A tyrosine on one of the target's helices anchors this site, with side chains from both binder helices gathered around its ring. The target is a bacterial NIF system FeS cluster assembly NifU C-terminal domain-containing protein, and the binder is a 94-residue minibinder. Nothing here is measured in a lab: structures and outcomes alike are computed.

Target sequence: MPSRQVSLSVNDAPIALNNFVREYIDHVVDGILASLRGTGEIKSIDLSIEGDRVSIVLNNADLPLNPFVTRIIRNTIMGMVSSLKRVSTIEKMQIIIKK

Starting binder sequence: SKRLRAFAAMLKEASEDLMSIAANFLQIRDGVRSYRKNNAGRMSKGDLRFAKKYEKLRLKMAKLAIRIAKELQKELVRAKARLGLGPDQDVDDN

In silico complex, binder last:
């Protein structure tokens, strides 16, 4: 049974991810969503960061975020992605997860 | 063997990435915890609950990253042995 497909792009360039890091990123995003909402089926996630803006589209619907939560999610995702050896300066990024 | 060397290189990179993420997550968690403790009286109930859940999430994710990285290091040692390398020898092309 295939795992979820996780893709990462930084500055419009795809970042190669091995399966271990890909599965880890999937778990981090799931944990963030669980902290915001109760348990529910997650079919697709489109997480984008550019500047101070964070956009999360969950199952094709925009997920409303307040400013405090937005800053924490931004810092968490930017910190994780910037820690990857293949990533340097991030001006914009996108994580797409599909089941 | 090219495939075994490539696999070992992948294990090394993944382990290093996960350890770097863990260090970052612990630093962020400490910052959020310090902010919460210093500002609890000025935070909304919703933001306070989210901050507490987030602190636990960061710790859990950091521990998970470390556990996976340790497992990958064990696999890397085994791959190195099959390549005729010692545990401290580098698997990189250089």
């Amino acid at each position: 049974m295939p795992s979820r497909q996780v893709s990462l792009s930084v500055n419009d360039a795809p970042i190669a991810l091995n399966n271990f890091v890909r599965e880890y990123i999937d778990h981090v995003v799931d944990g963030i969503l669980a902290s915001l909402r109760g348990t529910g089926e997650i079919k697709s996630i489109d997480l984008s960061i550019e500047g101070d803006r964070v956009s999360i589209v969950l199952n094709n619907a925009d997920l409303p975020l307040n400013p405090f939560v937005t800053r924490i999610i931004r810092n968490t995702i930017m910190g994780m992605v910037s820690s990857l050896k293949r990533v340097s300066t991030i001006e914009k990024m996108q994580i797409i997860i599909k089941k | 063997s090219k495939r075994l060397r490539a696999f070992a290189a992948m294990l090394k990179e993944a382990s290093e990435d996960l350890m770097s993420i863990a260090a970052n997550f612990l630093q962020i968690r400490d910052g959020v915890r310090s902010y919460r403790k210093n500002n609890a009286g000025r935070m909304s109930k919703g933001d306070l609950r989210f901050a507490k859940k987030y602190e636990k999430l960061r710790l859990k994710m950091a521990k998970l990253a470390i556990r996976i990285a340790k497992e990958l290091q064990k696999e890397l040692v085994r791959a190195k042995a099959r390549l005729g390398l010692g545990p401290d020898q580098d698997v990189d092309d250089n």

The tyrosine, target Tyr24, belongs to a largely nonpolar surface that runs from Phe20 past Met80 and Thr76 to Phe68. Every change is in the binder, and each variant is made from and compared with the parent sequence, the best design up to that point.

The first variant combines M10L and M61S. Binder Met10 rests against target Asn18 and Phe20, and Met61 against target Tyr24, His27 and Val28. Checked in silico, the pair looks like a wash. Leu10 keeps the same partners, while Ser61 trades its packing for a hydrogen bond to target His27, so gain and loss may cancel. The parent sequence stays.

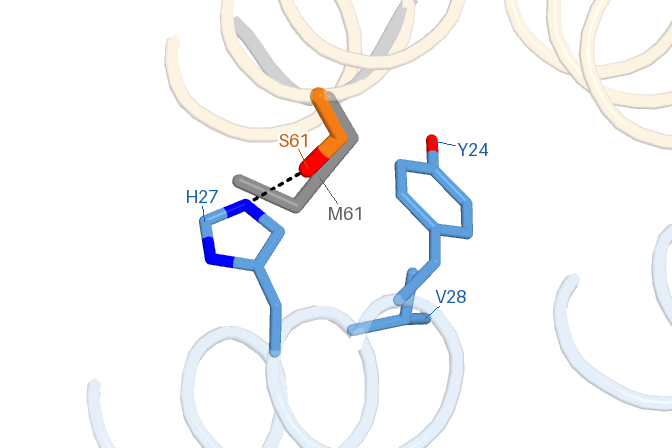
M61S is shown with the old side chain in gray, the new one in orange, and target Tyr24, His27 and Val28 in blue. Dashes in these pictures mark polar contacts in a single prediction; only those that persist from model to model count as bonds in the text.

D47M replaces an aspartate on the second helix that hydrogen-bonds to target Asn66 and touches Phe68, and M61L replaces the methionine beside target His27. With both changes, affinity will probably fall sharply. The model cannot place the binder reliably. Methionine is unlikely to preserve the Asn66 bond, but either change could be responsible.

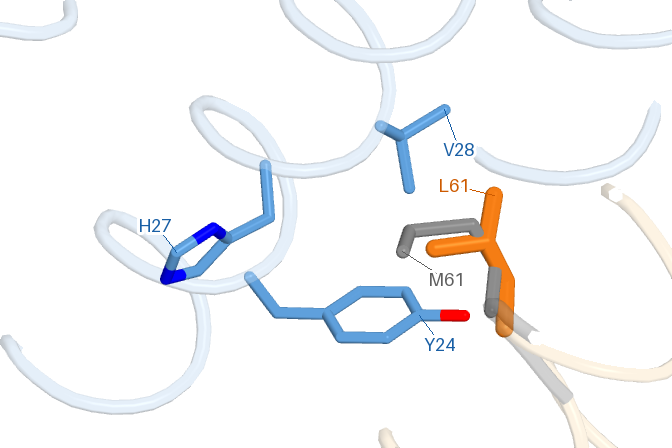
M61L appears beside target Tyr24, His27 and Val28.

The binder is changed by Y35F, at a first-helix tyrosine that leans on target Phe68. What follows for predicted binding is severe impairment. Phe35 still meets the same target ring, so the contacts do not explain why removing the hydroxyl costs so much.

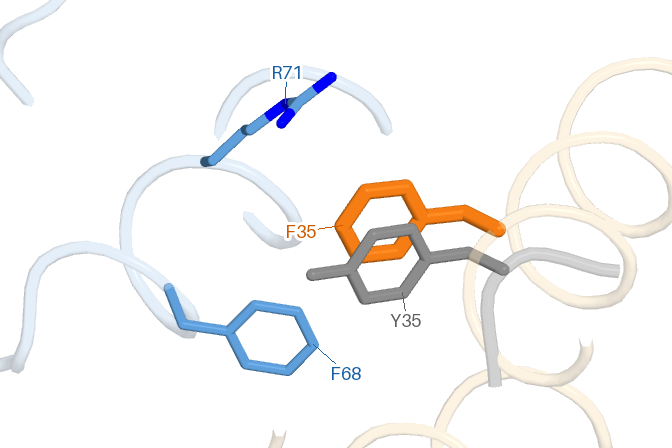
Y35F is drawn with target Phe68 and Arg71.

D47L alters the partner of target Asn66 and Phe68, while L64N alters a leucine lying against target Tyr24. Checked in silico, this looks like a major downgrade. No dependable bound arrangement emerges. One change removes a hydrogen-bonding group and the other makes a nonpolar contact polar, and both may contribute.

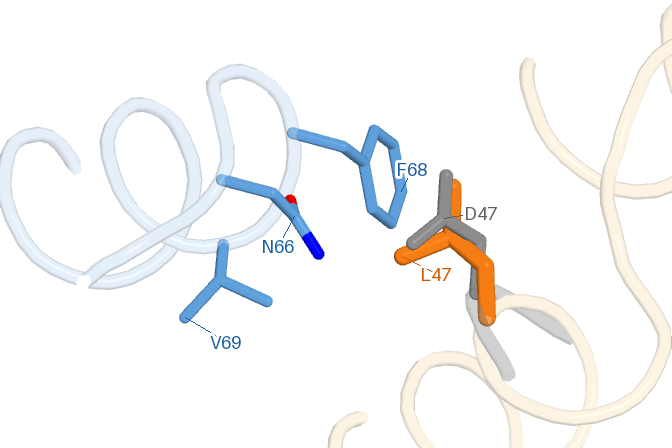
D47L is shown with target Asn66, Phe68 and Val69.

F25N exchanges a first-helix ring seated among target Tyr24, Val28, Thr76 and Met80. In the event of this change, affinity will probably drop steeply. The modelled complex is too uncertain to read contacts from. A small polar amide presumably cannot fill the hydrophobic hollow that the ring occupies.

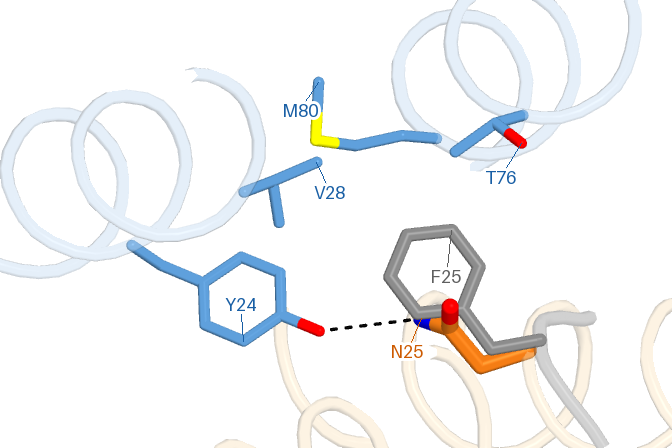
F25N appears among target Tyr24, Val28, Thr76 and Met80.

The binder is changed by A14Y, where a first-helix alanine sits against target Phe20. The predicted result is a large loss of binding. The binder finds no convincing position on the target, plausibly because a space suited to a methyl group cannot take a tyrosine ring.

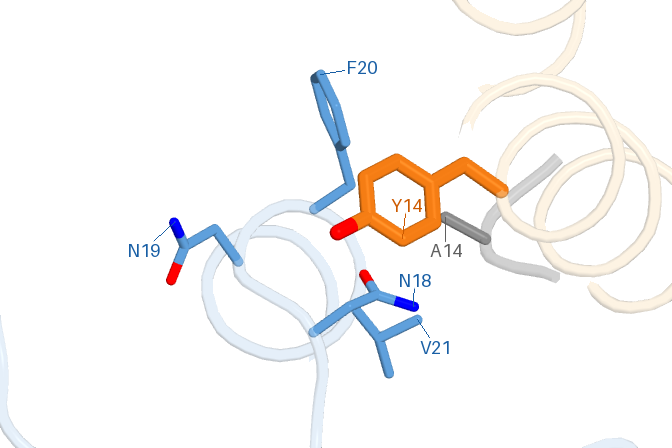
A14Y is drawn with target Asn18, Asn19, Phe20 and Val21.

A65E replaces a second-helix alanine in contact with target Tyr24. Checked in silico, it looks like a much poorer binder. There is no trustworthy model of the complex, but glutamate probably brings too much bulk, and a charge that is hard to bury, next to the target ring.

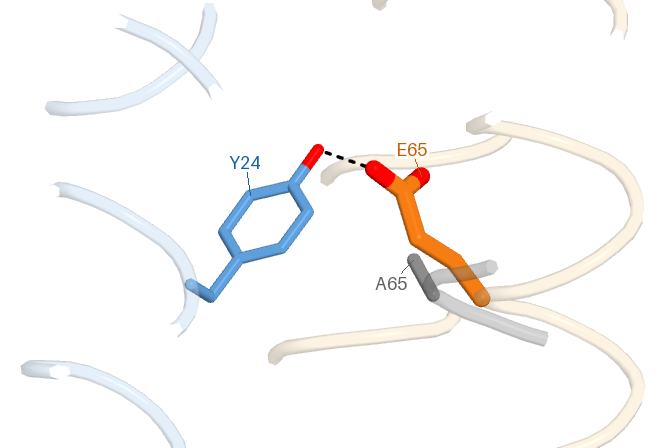
A65E is shown next to target Tyr24.

A65G removes the methyl group with which that same alanine meets target Tyr24. With this change, affinity will probably increase. Gly65 only grazes the ring, and binder Leu64 loses its contact with it too. Glycine usually costs helix stability, so the gain may reflect relief of crowding around the tyrosine. A65G joins the parent sequence.

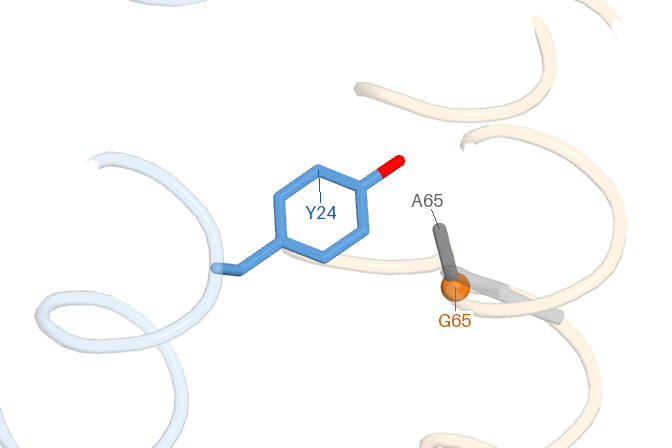
A65G is shown next to target Tyr24.

The binder is changed by N24V and L57M, at an asparagine facing target Gly79 and a leucine covering target Gly31 and Ile32. No net effect on binding is predicted. Val24 and Met57 each still cover their target glycine, the Ile32 contact goes, and binder Arg49 reaches target Arg37. Both positions seem tolerant, and neither change is kept.

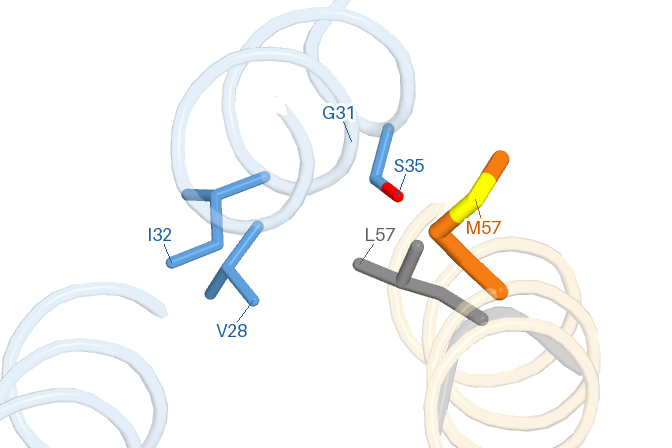
L57M appears with target Val28, Gly31, Ile32 and Ser35.

V32I enlarges a valine touching target Ile72, and D47E lengthens the aspartate bonded to target Asn66. Checked in silico, the variant looks like a downgrade. Ile32 hardly reaches target Ile72, and Glu47 stays on target Phe68 without the hydrogen bond. Keeping the charge is apparently not enough, although the two changes cannot be separated.

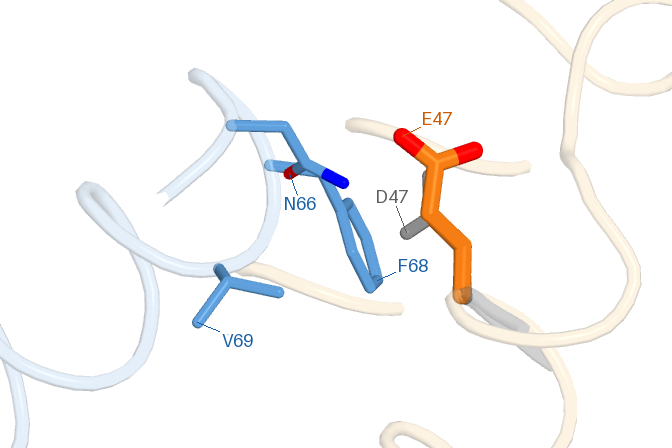
D47E is drawn with target Asn66, Phe68 and Val69.

D47Q alone puts a longer, neutral side chain where the aspartate meets target Asn66 and Phe68. In that event, affinity will probably decrease. Gln47 retains only the Phe68 contact. Binder Val32 and Arg58 also come away from target Ile72 and Thr76, while binder Ser20 gains target Ser83. The missing hydrogen bond is the likeliest cause.

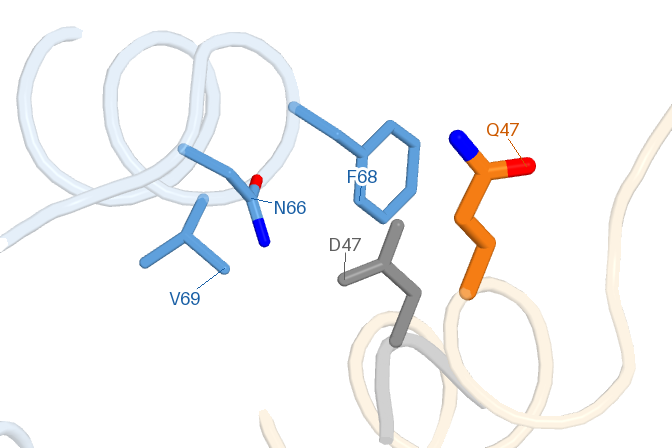
D47Q is shown with target Asn66, Phe68 and Val69.

The binder is changed by N24K, at the asparagine over target Gly79. Predicted binding is essentially unaltered, and the parent sequence stands. Lys24 covers the same glycine, as valine does, which suggests that this contact asks for little specific chemistry.

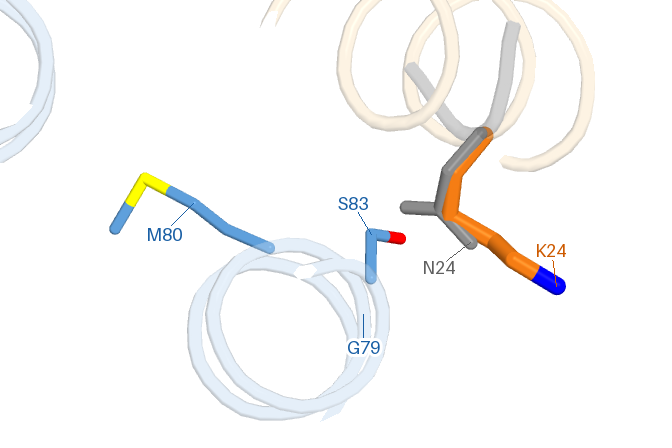
N24K appears with target Gly79, Met80 and Ser83.

L72F puts a ring in place of a second-helix leucine that rests on target Phe20. Checked in silico, it looks like a serious downgrade. Phe72 still touches Phe20, but binder Ala14 no longer does, and distant contacts shift at binder Lys53, Leu57 and Arg58. The bulkier side chain may lever the helices out of their fit.

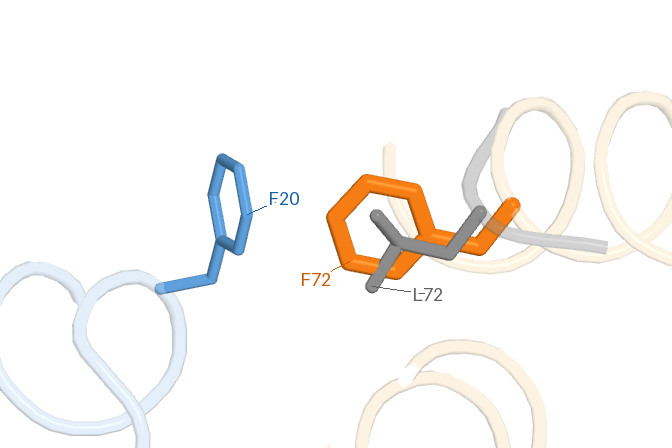
L72F is drawn beside target Phe20.

D47Y replaces the partner of target Asn66, and Y54T shortens a tyrosine that touches target Ile72 and hydrogen-bonds to Thr76. Given both, affinity will probably decline. Tyr47 lies on target Phe68 and Ile72, and Thr54 keeps only Ile72. Binder Tyr35 and Met43 lose target Phe68. The new ring's packing apparently fails to offset the lost hydrogen bonds and neighbouring contacts.

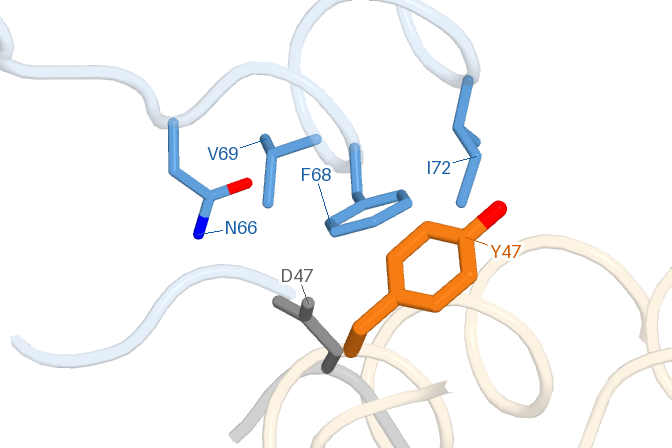
D47Y is shown with target Asn66, Phe68, Val69 and Ile72.

The binder is changed by F25Y and Y54W, enlarging two rings that both contact target Thr76. What follows for modelled binding is no net effect. Tyr25 leaves target Tyr24 and Val28 but holds Met80 and bonds to the Thr76 backbone, while Trp54 keeps target Ile72 and a bond to Thr76. Aromatic swaps seem acceptable here, though neither is carried forward.

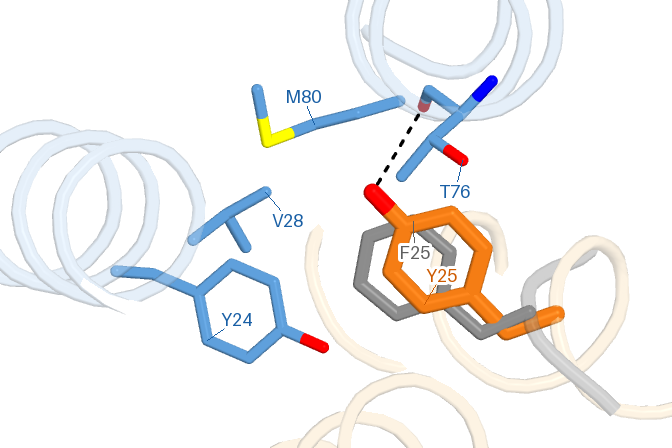
F25Y appears among target Tyr24, Val28, Thr76 and Met80.

F50V trims a second-helix ring lodged among target Ser35, Leu36, Val69 and Ile72, and L72A trims the leucine on target Phe20. With this pair, affinity will probably fall a long way. Val50 only brushes target Val69 and Ile72, Ala72 still meets target Phe20, and binder Tyr54 shifts from target Thr76 to Ile32. An underfilled pocket is a likely reason, though L72A may share the blame.

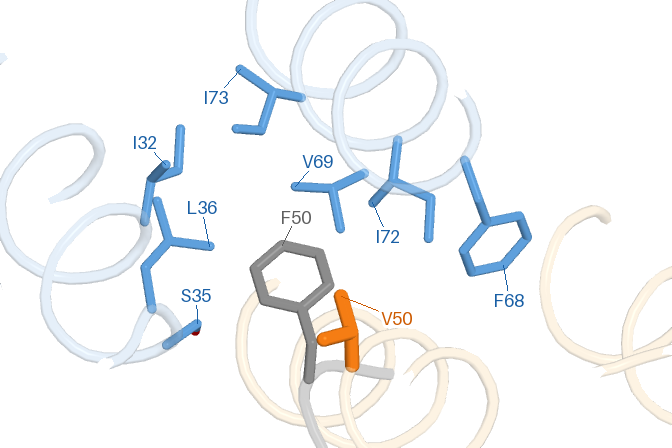
F50V is drawn with target Ile32, Ser35, Leu36, Phe68, Val69, Ile72 and Ile73.

The binder is changed by D47T, again at the aspartate next to target Asn66 and Phe68. Binding is predicted to hold level, so the aspartate stays. Thr47 preserves both the hydrogen bond and the ring contact. Among the replacements tried here, only threonine is seen to keep that bond, suggesting that a short polar side chain matters more than charge.

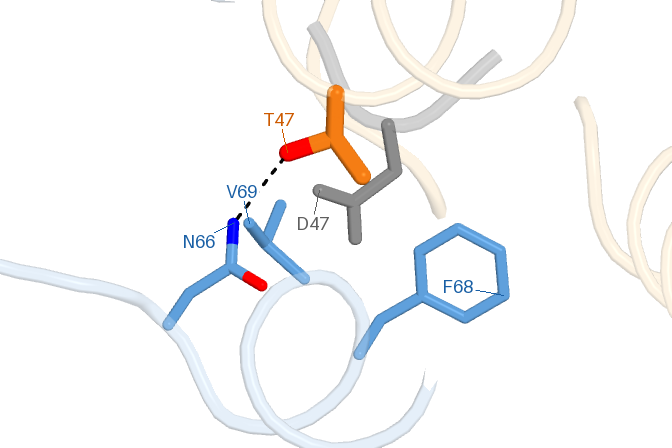
D47T is shown with target Asn66, Phe68 and Val69.

S20A replaces a serine that skims target Ser83, and M61D replaces the methionine across target Tyr24, His27 and Val28. Checked in silico, this looks like an upgrade. Ala20 remains marginal. Asp61 keeps its backbone bond to target Tyr24, still touches Val28 and adds a hydrogen bond to His27. Binder Leu64 settles onto target Tyr24 and His27. Pairing a carboxylate with the histidine plausibly helps, as may alanine's preference for helices, but neither is tested alone. Both changes enter the parent sequence.

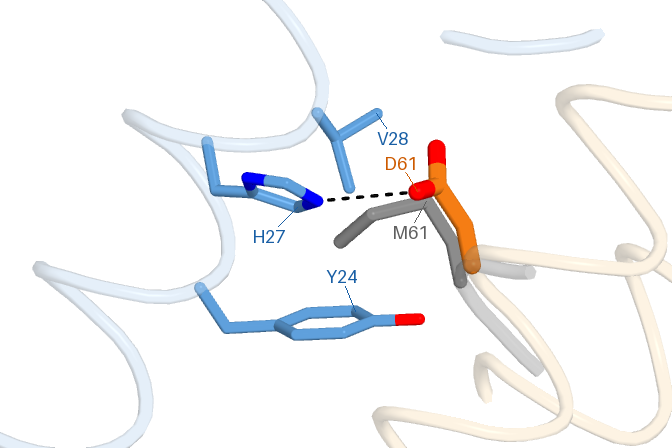
M61D appears beside target Tyr24, His27 and Val28.

F50W enlarges the ring that now sits against target Leu36, Phe68, Val69 and Ile72. In the event of this change, affinity will probably rise. Trp50 keeps those partners, reaches target Ile73, and both touches and hydrogen-bonds to target Ser35. The indole seems to fill the pocket more completely while offering its NH to the serine. F50W is kept.

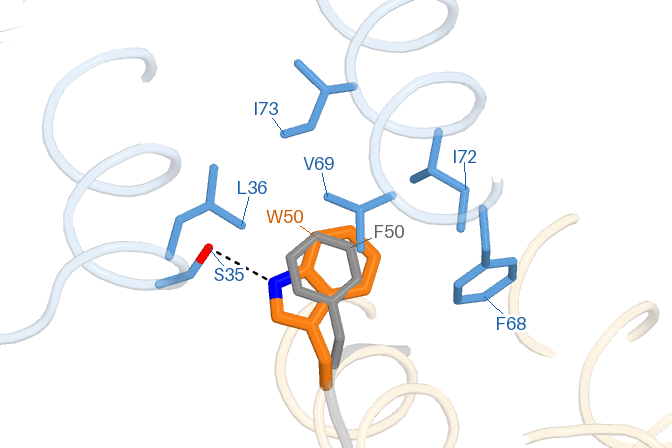
F50W is drawn with target Ser35, Leu36, Phe68, Val69, Ile72 and Ile73.

The best design overall carries S20A, F50W, M61D and A65G. Its interface is modelled with confidence, and its predicted binding is far better than that of the starting design.

Final binder sequence: SKRLRAFAAMLKEASEDLMAIAANFLQIRDGVRSYRKNNAGRMSKGDLRWAKKYEKLRLKDAKLGIRIAKELQKELVRAKARLGLGPDQDVDDN

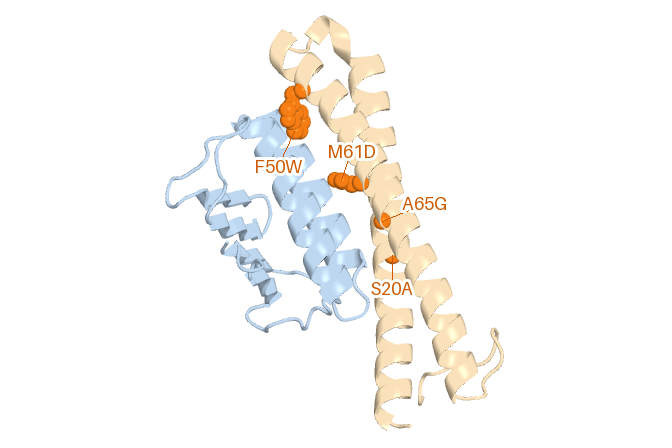
The whole final complex is shown with the target in pale blue, the binder in pale orange, and the side chains that differ from the start as orange spheres.

For this target, the predictions favor an interface built on aromatic side chains at binder positions 25, 50 and 54. Position 25 wants a ring against target Thr76 and Met80, position 50 does best with tryptophan between target Ser35 and Ile73, and position 54 suits a ring that can hydrogen-bond to target Thr76. Short polar residues complement this core: aspartate or threonine at 47 for target Asn66, and aspartate at 61 for target His27, the latter tested only alongside alanine at 20.

Where target rings press close, the models prefer restraint in the binder, with glycine at 65 opposite Tyr24, and alanine at 14 and leucine at 72 around Phe20. They also favor keeping binder Tyr35, whereas positions 24 and 57 appear to allow some variety. The changes to avoid are added bulk at 14, 65 or 72, small residues in place of the core rings, and long or nonpolar side chains at 47 that give up the bond to target Asn66.